# An antibody Fv against a Eubacteriales transcriptional regulator

The target is a transcriptional regulator from Eubacteriales, or possibly one domain of it. The binder is an antibody Fv, numbered sequentially along each chain.

Target sequence: MYLKRLRELREDHDLKQTDIAKLLGIHQPVYSRYERGYQNIPLEHLVKLADFYQVSLDYIFERTEEK

Starting design: VH: QVQLVQSGAEVKKPGSSVKVSCKASGGSISDSGISWVRQAPGQGLEWMGWISLRYRSINYAQKFQGRVIITADESSNTAYMELNSLKSEDTAVYYCAKEERERRGGGPLRNIDALAIWGQGTMVTVSS VL: DIVLTQTPLSLPVSLGDQASISCRSSQSVGDIEIFIYHHWYLQKPGQSPKLLIYKISNRASGVPDRFSGSGSGTDFTLKISRVEAEDLGVYFCSQSFLGRHFTFGAGTKLELK

Predicted complex (target, then binder):
């Protein structure tokens, strides 16, 4: 599953993939695979990123269609 | 150039509520976050909270949790801050302030993560 | 809670002087330091604060190049190479977690001798 908003959130805040990997307690190549969609991100990491960025899971999944 | 224009000064009694508006022009409130910051007379700056329509998220300073409500209306390009259960120590100038996004060195747009654009301030006086 | 200590609290100058204002954070943030951003604001009498410097050293739009910011760890500095009359006012250092949870120093009043 490709979650383009993970990259957008990271770049919005001028952060490197290594910074996020450190936050999650994982190696950078693992995070890179999540961000590129080659490996599904575990739910616990996704929730931690949603809390860290202060966004909803709906935002990350591109489900924020309401206006 | 983005501008933020706030509602006018208010005089309130203790125990009442105030709702301050912050209308943006020259840009959208949806592209970056809006914070509310207050300044008591002769004092420094105190962050109250933030709303992002971009991220669909609201976050309050713990001191104000339970008393402050921050909202935004995309159609009117206006953010609001409501402060309840007013006390005399809530007498202050209340500012809205907006982040900007910028492009550095030809790269992608990024948040500056700072309060780039400020409204003119709204004096709220709480007295009996 | 992070406390930002500015020195000096009052800085009398003559026009054309160099000026330097220091800001010290009460806490080194260790591994999360990269998520903590440091900024400078100017508030002139009767006006709203104005962003000068964000993320340590980046000048905000329209800020003259006589303003520069630097620092690392817990120590941050704002410098003005040649003070002009329009630079007088109160300078606040500030810290944020990403774009949220701003804290502010008590301010440094830059004023004429």
């Amino acid at each position: 599953m490709y979650l383009k908003r993970l990259r957008e959130l990271r770049e919005d805040h001028d952060l490197k993939q290594t910074d996020i990997a450190k936050l999650l307690g994982i190696h950078q190549p693992v995070y890179s695979r999540y961000e590129r969609g080659y490996q599904n991100i575990p739910l616990e990491h996704l929730v931690k990123l949603a809390d860290f960025y202060q966004v909803s899971l709906d935002y990350i999944f591109e489900r924020t269609e309401e206006k | 150039q983005v501008q933020l224009v706030q509602s006018g000064a208010e005089v309130k009694k203790p125990g009442s509520s105030v709702k301050v508006s912050c209308k943006a022009s020259g840009g959208s409130i949806s592209d970056s976050g809006i914070s509310w910051v207050r300044q008591a007379p002769g004092q420094g700056l105190e962050w109250m909270g933030w709303i992002s329509l971009r991220y669909r998220s609201i976050n309050y300073a713990q001191k104000f949790q339970g008393r402050v409500i921050i909202t935004a209306d995309e159609s009117s390009n206006t953010a609001y801050m409501e402060l309840n259960s007013l006390k005399s120590e809530d007498t202050a100038v209340y500012y809205c302030a907006k982040e900007e996004r910028e492009r550095r060195g030809g790269g992608p747009l990024r948040n500056i993560d700072a309060l780039a654009i400020w409204g003119q301030g709204t004096m709220v006086t709480v007295s009996s | 809670d992070i406390v930002l200590t500015q020195t000096p609290l009052s800085l009398p100058v003559s026009l054309g002087d160099q000026a330097s204002i220091s800001c010290r954070s009460s806490q080194s943030v260790g591994d999360i330091e990269i998520f903590i951003y440091h900024h400078w604001y100017l508030q002139k009498p009767g006006q709203s604060p104005k962003l000068l410097i964000y993320k340590i050293s980046n000048r905000a739009s329209g800020v003259p190049d006589r303003f520069s910011g630097s620092g690392s760890g817990t120590d941050f500095t704002l410098k003005i190479s040649r003070v002009e009359a329009e630079d007088l006012g109160v300078y606040f250092c500030s810290q944020s977690f990403l774009g949220r949870h701003f804290t502010f120093g008590a301010g440094t009043k830059l004023e004429l001798k």

The site combines acidic, aromatic and polar target residues. In the starting design, the heavy-chain loop CDR-H3 meets target Asp12, His13 and Asp14, while CDR-H2 reaches Asp12 and the region around Gln54 and Tyr59. The light-chain loops CDR-L1 and CDR-L3 cover target Leu15, Phe52 and their neighbours.

No binding measurements stand behind this account; all structures and outcomes are predictions. Each mutant is made from the best design so far and compared with it.

## Target Gln54 and the Asp12 patch

Light-chain R100K replaces an arginine that packs against target Gln54 and hydrogen-bonds to the backbone of target Phe52. The mutant is predicted to bind about as well, and is not kept. Lysine retains the packing but not the hydrogen bond. Heavy-chain contacts also shift, with bonds to target Asp12 lost and others formed at target Ser56 and Asp58, so the changes may offset each other.

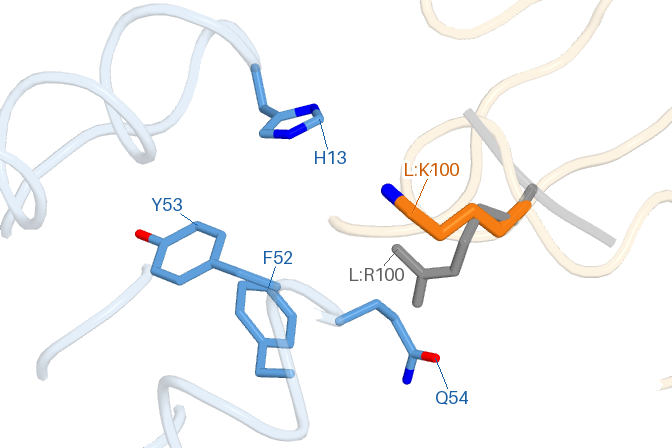
Light-chain R100K beside target His13, Phe52, Tyr53 and Gln54, with the old side chain gray, the new one orange and target residues blue. Here and below, any dashes link polar atoms that lie close in one sampled model; a bond that most other predictions lack is treated as absent in the text.

Heavy-chain R54V and light-chain D31W replace residues that form salt bridges with target Asp12 and Lys22, respectively. Together they produce a predicted loss in binding. The mutant has no reliable placement on the target. Both mutations remove a complementary charge, a plausible cost that cannot be assigned to either alone.

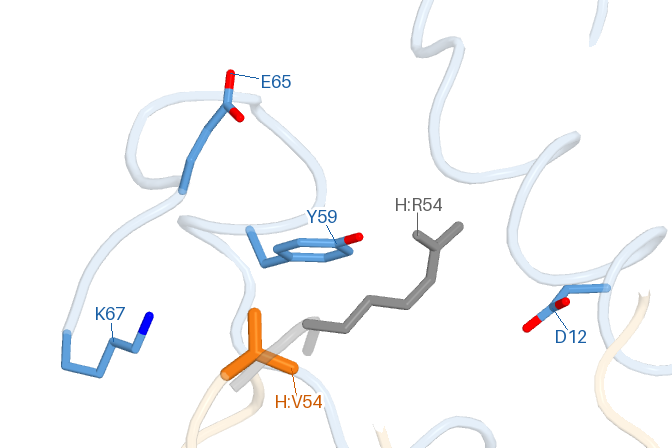
Heavy-chain R54V with target Asp12, Tyr59, Glu65 and Lys67.

Heavy-chain R54Y changes the same partner of target Asp12, alongside heavy-chain D113N, where the aspartate hydrogen-bonds to target His13. With these in place, modelled binding is far worse. Again the complex is too uncertain to read. Both new residues can hydrogen-bond, but neither is charged, which may matter here.

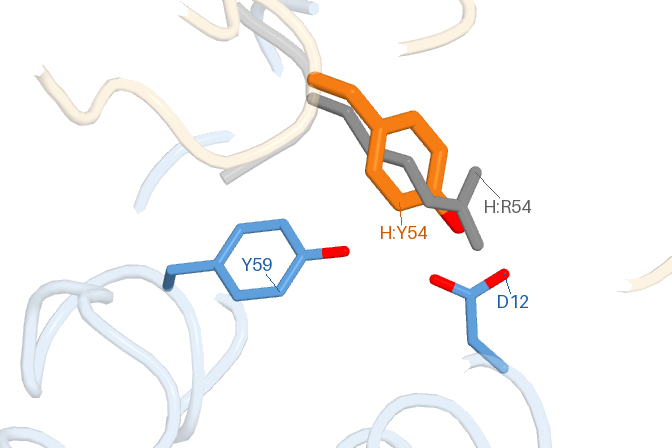
Heavy-chain R54Y with target Asp12 and Tyr59.

Heavy-chain N59S shortens a residue that only grazes target Gln54. Predicted binding moves upward, and this becomes the best design so far. Serine makes equally little contact, while heavy-chain Glu74 gains a salt bridge to target Lys67. The local contacts do not explain the gain.

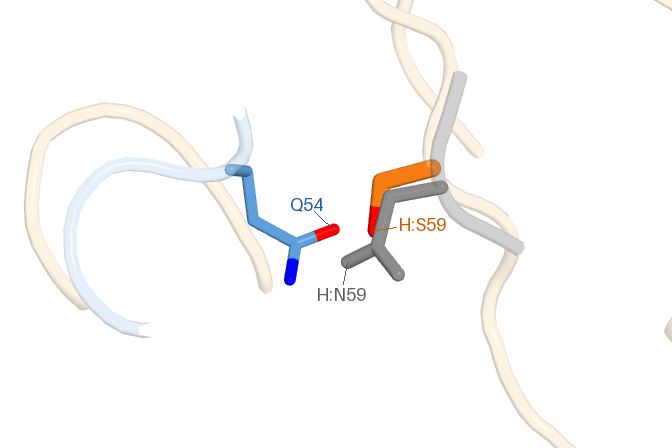
Heavy-chain N59S beside target Gln54.

## Around target His13 and Phe52

Light-chain L98F enlarges a leucine that packs against target His13 and Phe52. Computed binding is much weaker. Phenylalanine keeps both contacts and also reaches target Leu15, so lost contact is not the explanation. A rigid ring may fit this space poorly.

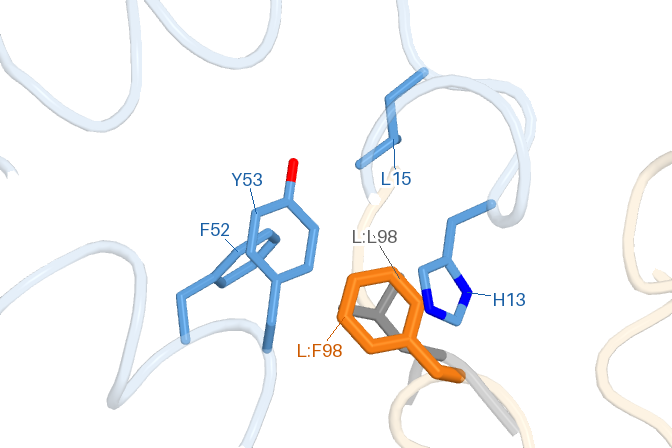
Light-chain L98F among target His13, Leu15, Phe52 and Tyr53.

Heavy-chain I58L changes a residue with no consistent target contact. The mutant is predicted to be about as able to bind, and is set aside. Leucine just brushes target Gln54. The bridge from heavy-chain Glu74 to target Lys67 disappears without evident cost, which suggests it contributes little.

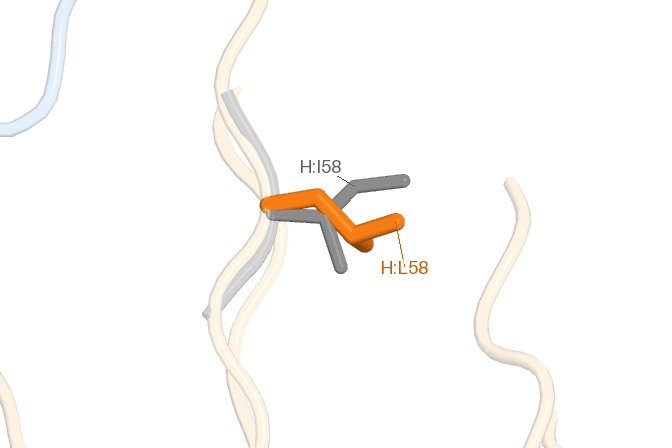
Heavy-chain I58L, with no target residue close enough to be drawn.

Heavy-chain D113T replaces the aspartate that hydrogen-bonds to target His13. This mutant is expected to associate less readily. Threonine makes no lasting contact, and although some heavy-chain contacts form near target Asp12 and His13, others are lost at target Tyr53, Thr64 and Lys67. The cost may come from the missing bond, the wider rearrangement or both.

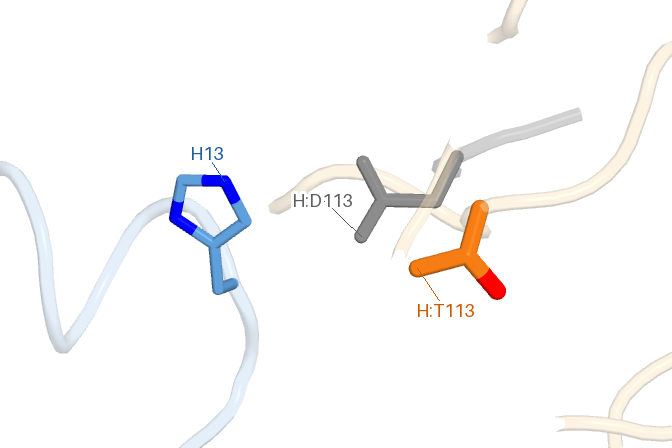
Heavy-chain D113T beside target His13.

Heavy-chain S59R lengthens the serine at the edge of target Gln54, while light-chain L98Q replaces the leucine against target His13 and Phe52. The pair produces a large predicted loss in binding. No dependable bound arrangement emerges. A polar amide may suit that aromatic surface poorly, but the arginine could also contribute.

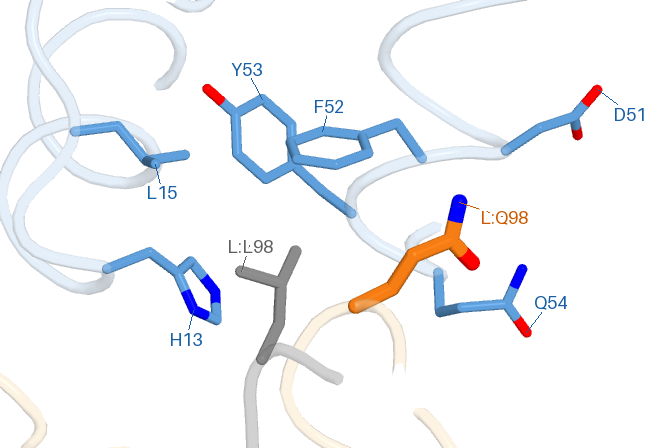
Light-chain L98Q with target His13, Leu15, Asp51, Phe52, Tyr53 and Gln54.

Heavy-chain L109K changes a leucine that skims target Asp12, and light-chain F35L shrinks a ring packed against target Leu15, Asp19, Leu23 and Phe52. The mutant binds worse in the model. Lysine still hardly reaches Asp12, and the new leucine loses Leu23. Thinner coverage of the hydrophobic patch is a likely cause, though it is not isolated.

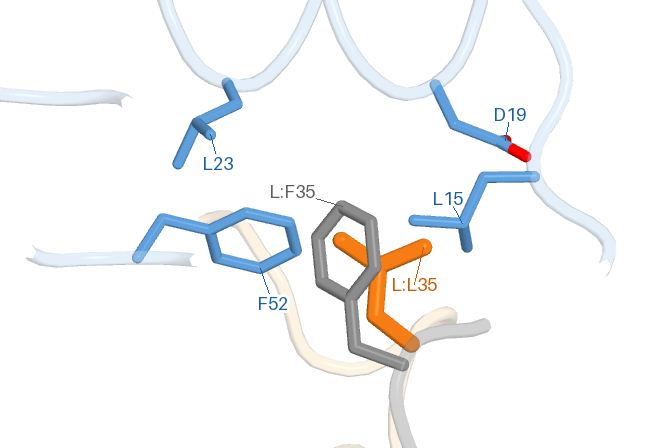
Light-chain F35L with target Leu15, Asp19, Leu23 and Phe52.

Heavy-chain D113F and light-chain D31N replace the aspartates that pair with target His13 and Lys22, respectively. Predicted binding falls steeply. The binder's position is uncertain, so no new contacts can be described. The bulky ring, the lost charges or both could be responsible.

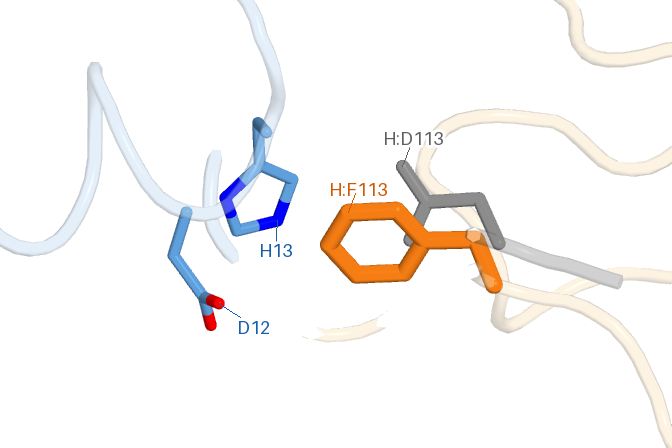
Heavy-chain D113F with target Asp12 and His13.

## The target Gln54 backbone and the Asp14–Leu23 stretch

Heavy-chain S57Q extends a serine that hydrogen-bonds to the backbone of target Gln54. Computed binding is much weaker. Glutamine packs against target Gln54 and Val55 but loses the bond, and the distant bridge to target Lys67 also goes. A short side chain probably places its hydrogen-bond donor better this close to the backbone.

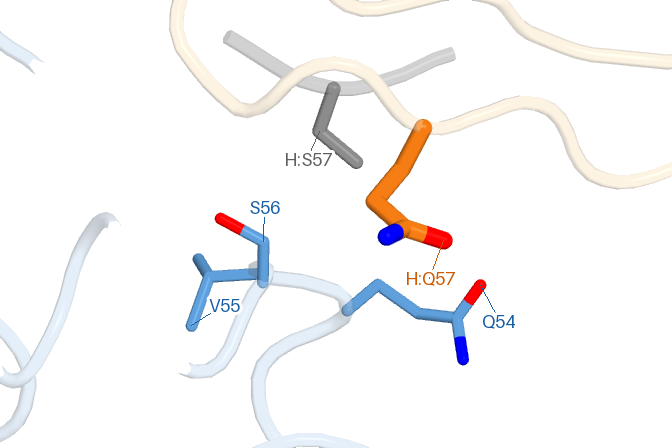
Heavy-chain S57Q with target Gln54, Val55 and Ser56.

Light-chain F35M replaces the ring on the target Leu15–Phe52 patch, and light-chain Y37F removes the hydroxyl from a tyrosine bonded to the backbone of target His13. The mutant is predicted to be less able to bind. Methionine retains target Leu23 and Phe52 but loses Leu15 and Asp19, and the new phenylalanine only brushes His13. Either the reduced packing or the lost bond could account for this.

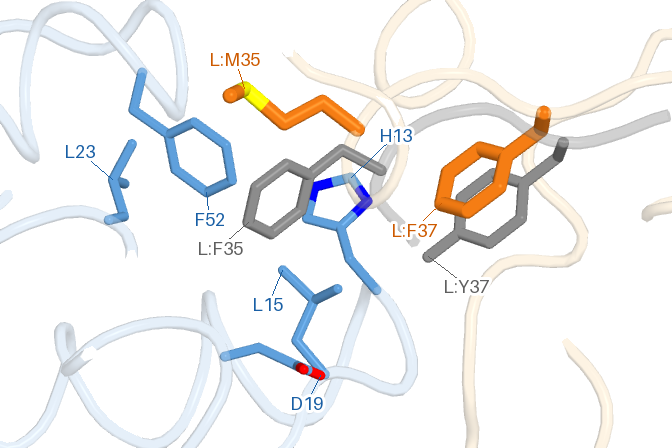
Light-chain F35M and Y37F with target His13, Leu15, Asp19, Leu23 and Phe52.

Heavy-chain R110Y replaces an arginine that packs against target Asp14 and forms a salt bridge with it, while light-chain I34R replaces an isoleucine resting on target Asp19. The mutant is expected to associate more readily, and both mutations are carried forward. Tyrosine packs against target Asp12 and Asp14, and heavy-chain Pro108 now meets target Glu11. The new arginine bridges to Asp19, despite sitting near the like charge of target Lys22. Either mutation could supply the gain, which comes even though light-chain Tyr37 loses its bond to target His13.

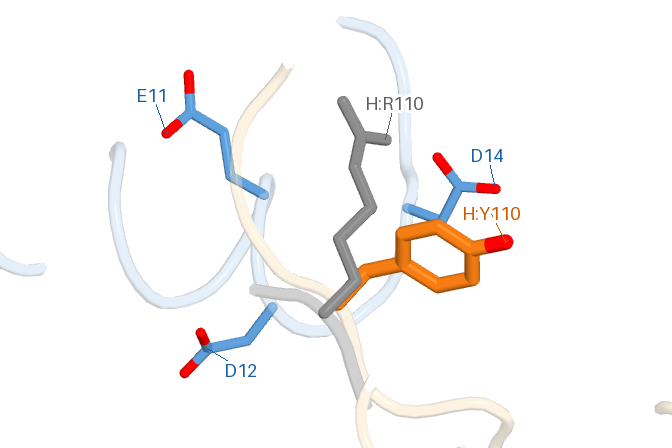
Heavy-chain R110Y with target Glu11, Asp12 and Asp14.

## The heavy-chain loops and the CDR-L1 edge

Heavy-chain R54K changes the arginine bridged to target Asp12, and heavy-chain R56L replaces one that packs against target Thr64 and, by now, bridges to Glu65. They produce no net change in predicted binding, and are not kept. Lysine preserves the Asp12 bridge, while leucine keeps only the Thr64 packing. This suggests that either positive side chain serves at position 54, and that the Glu65 bridge is dispensable.

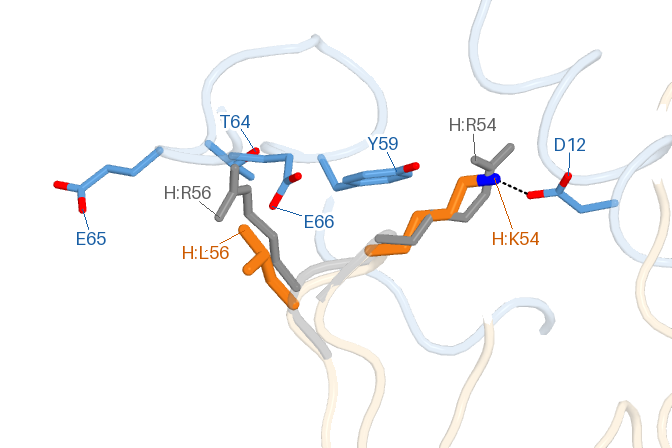
Heavy-chain R56L and R54K with target Asp12, Tyr59, Thr64, Glu65 and Glu66.

Heavy-chain S59K replaces a serine that now hydrogen-bonds to target Gln54, and heavy-chain D113P replaces the aspartate bonded to target His13. Modelled binding is better, making this the best design so far. Lysine packs against Gln54, as does light-chain Phe97. Proline makes no steady contact, but heavy-chain Tyr55 now packs on His13 and light-chain Arg100 hydrogen-bonds to it. These contacts may compensate for the aspartate, and proline may stiffen the loop, although neither mutation is tested alone.

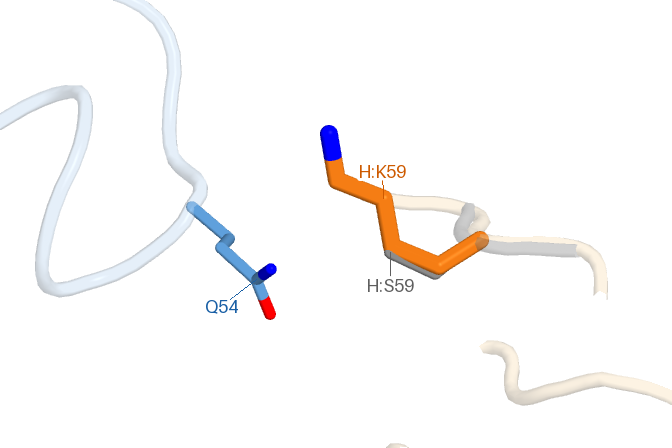
Heavy-chain S59K beside target Gln54.

Heavy-chain K59N and Y110R restore starting residues in place of the lysine packed on target Gln54 and the tyrosine packed on target Asp14. Predicted binding moves downward. Arginine regains its Asp14 salt bridge, and light-chain Lys55 forms another, but asparagine only grazes Gln54 and light-chain Arg100 loses its hydrogen bond there. Contact with Gln54 may be worth more than extra charge pairing, though the tyrosine may also matter in itself.

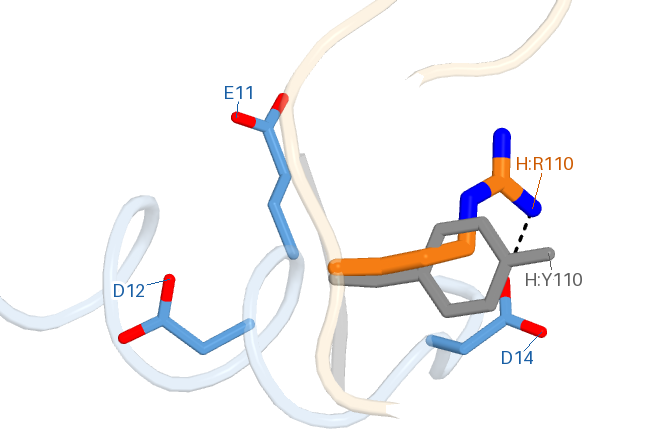
Heavy-chain Y110R with target Glu11, Asp12 and Asp14.

Heavy-chain S57Y puts a ring in place of the serine bonded to the backbone of target Gln54. Computed binding is weaker. Like glutamine, tyrosine trades that bond for packing on target Gln54 and Val55. Heavy-chain Lys59 and light-chain Phe97 also lose their packing on Gln54, which suggests crowding.

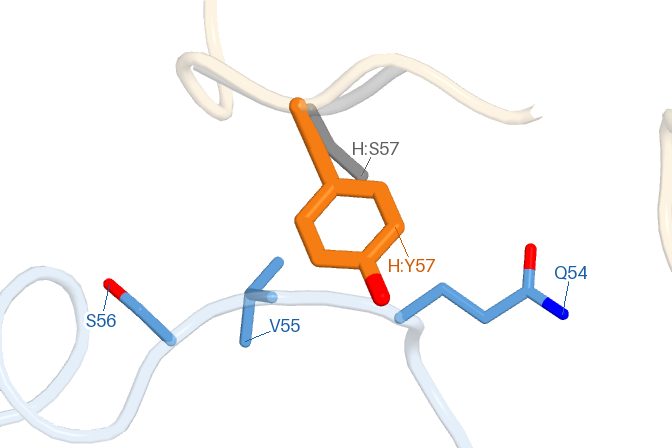
Heavy-chain S57Y with target Gln54, Val55 and Ser56.

Heavy-chain N111R changes a residue whose backbone hydrogen-bonds to that of target Asp12, and light-chain R34P replaces an arginine now packed against target Lys22. The mutant is predicted to be far less able to bind. It settles into no trustworthy arrangement. Proline could distort CDR-L1 next to light-chain Phe35, or the long arginine could disturb the close backbone pairing.

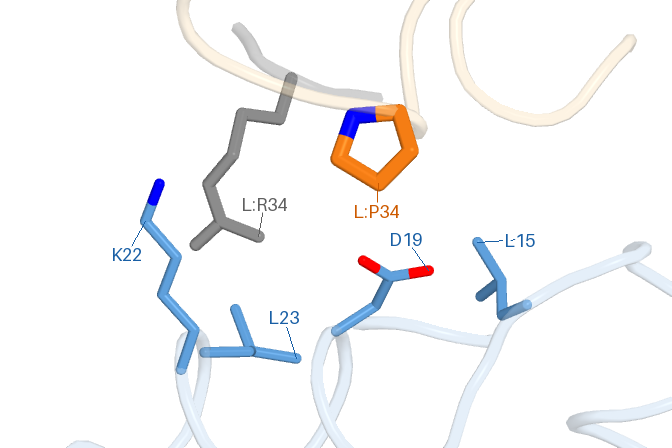
Light-chain R34P with target Leu15, Asp19, Lys22 and Leu23.

## What this target wants

The best design overall carries heavy-chain N59K, R110Y and D113P and light-chain I34R relative to the start. It is predicted to bind far better than the starting design, with a confidently modelled interface.

Final design: VH: QVQLVQSGAEVKKPGSSVKVSCKASGGSISDSGISWVRQAPGQGLEWMGWISLRYRSIKYAQKFQGRVIITADESSNTAYMELNSLKSEDTAVYYCAKEERERRGGGPLYNIPALAIWGQGTMVTVSS VL: DIVLTQTPLSLPVSLGDQASISCRSSQSVGDIERFIYHHWYLQKPGQSPKLLIYKISNRASGVPDRFSGSGSGTDFTLKISRVEAEDLGVYFCSQSFLGRHFTFGAGTKLELK

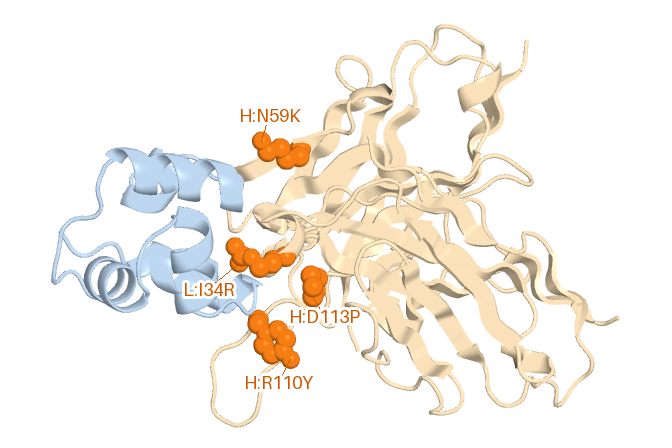
The whole final complex, with the target pale blue, the binder pale orange and side chains that differ from the start as orange spheres.

At target Asp12 and Asp14, the predictions favor positive charge combined with packing. Heavy-chain Arg54 and Arg101 pair with Asp12, and Arg104 with Asp14, while heavy-chain Tyr110 packs on Asp14 and Asn111 pairs backbones with Asp12. Heavy-chain Tyr55 spans target Leu9, Asp12, His13, Val55 and Tyr59. Position 54 appears to accept lysine too, but Tyr55, Arg101 and Arg104 are never varied, so their importance rests on contacts alone.

On the hydrophobic patch around target Leu15 and Phe52, the predictions favor a ring at light-chain position 35 and leucine at light-chain position 98. Nearby, light-chain position 34 accommodates arginine. At target Gln54, they favor a small hydrogen-bond donor at heavy-chain position 57, with packing from heavy-chain Lys59 and light-chain Phe97 and a hydrogen bond from light-chain Arg100. Target His13 can do without heavy-chain Asp113 when proline accompanies Lys59, although threonine alone fares worse.

The clearest things to avoid are larger side chains at heavy-chain position 57 and phenylalanine at light-chain position 98. Paired mutations also argue, less directly, against neutralizing heavy-chain Arg54 or light-chain Asp31, replacing light-chain Phe35 with an aliphatic side chain, and combining heavy-chain N111R with light-chain R34P. Overall, the predictions favor a close fit over simply adding bulk or salt bridges.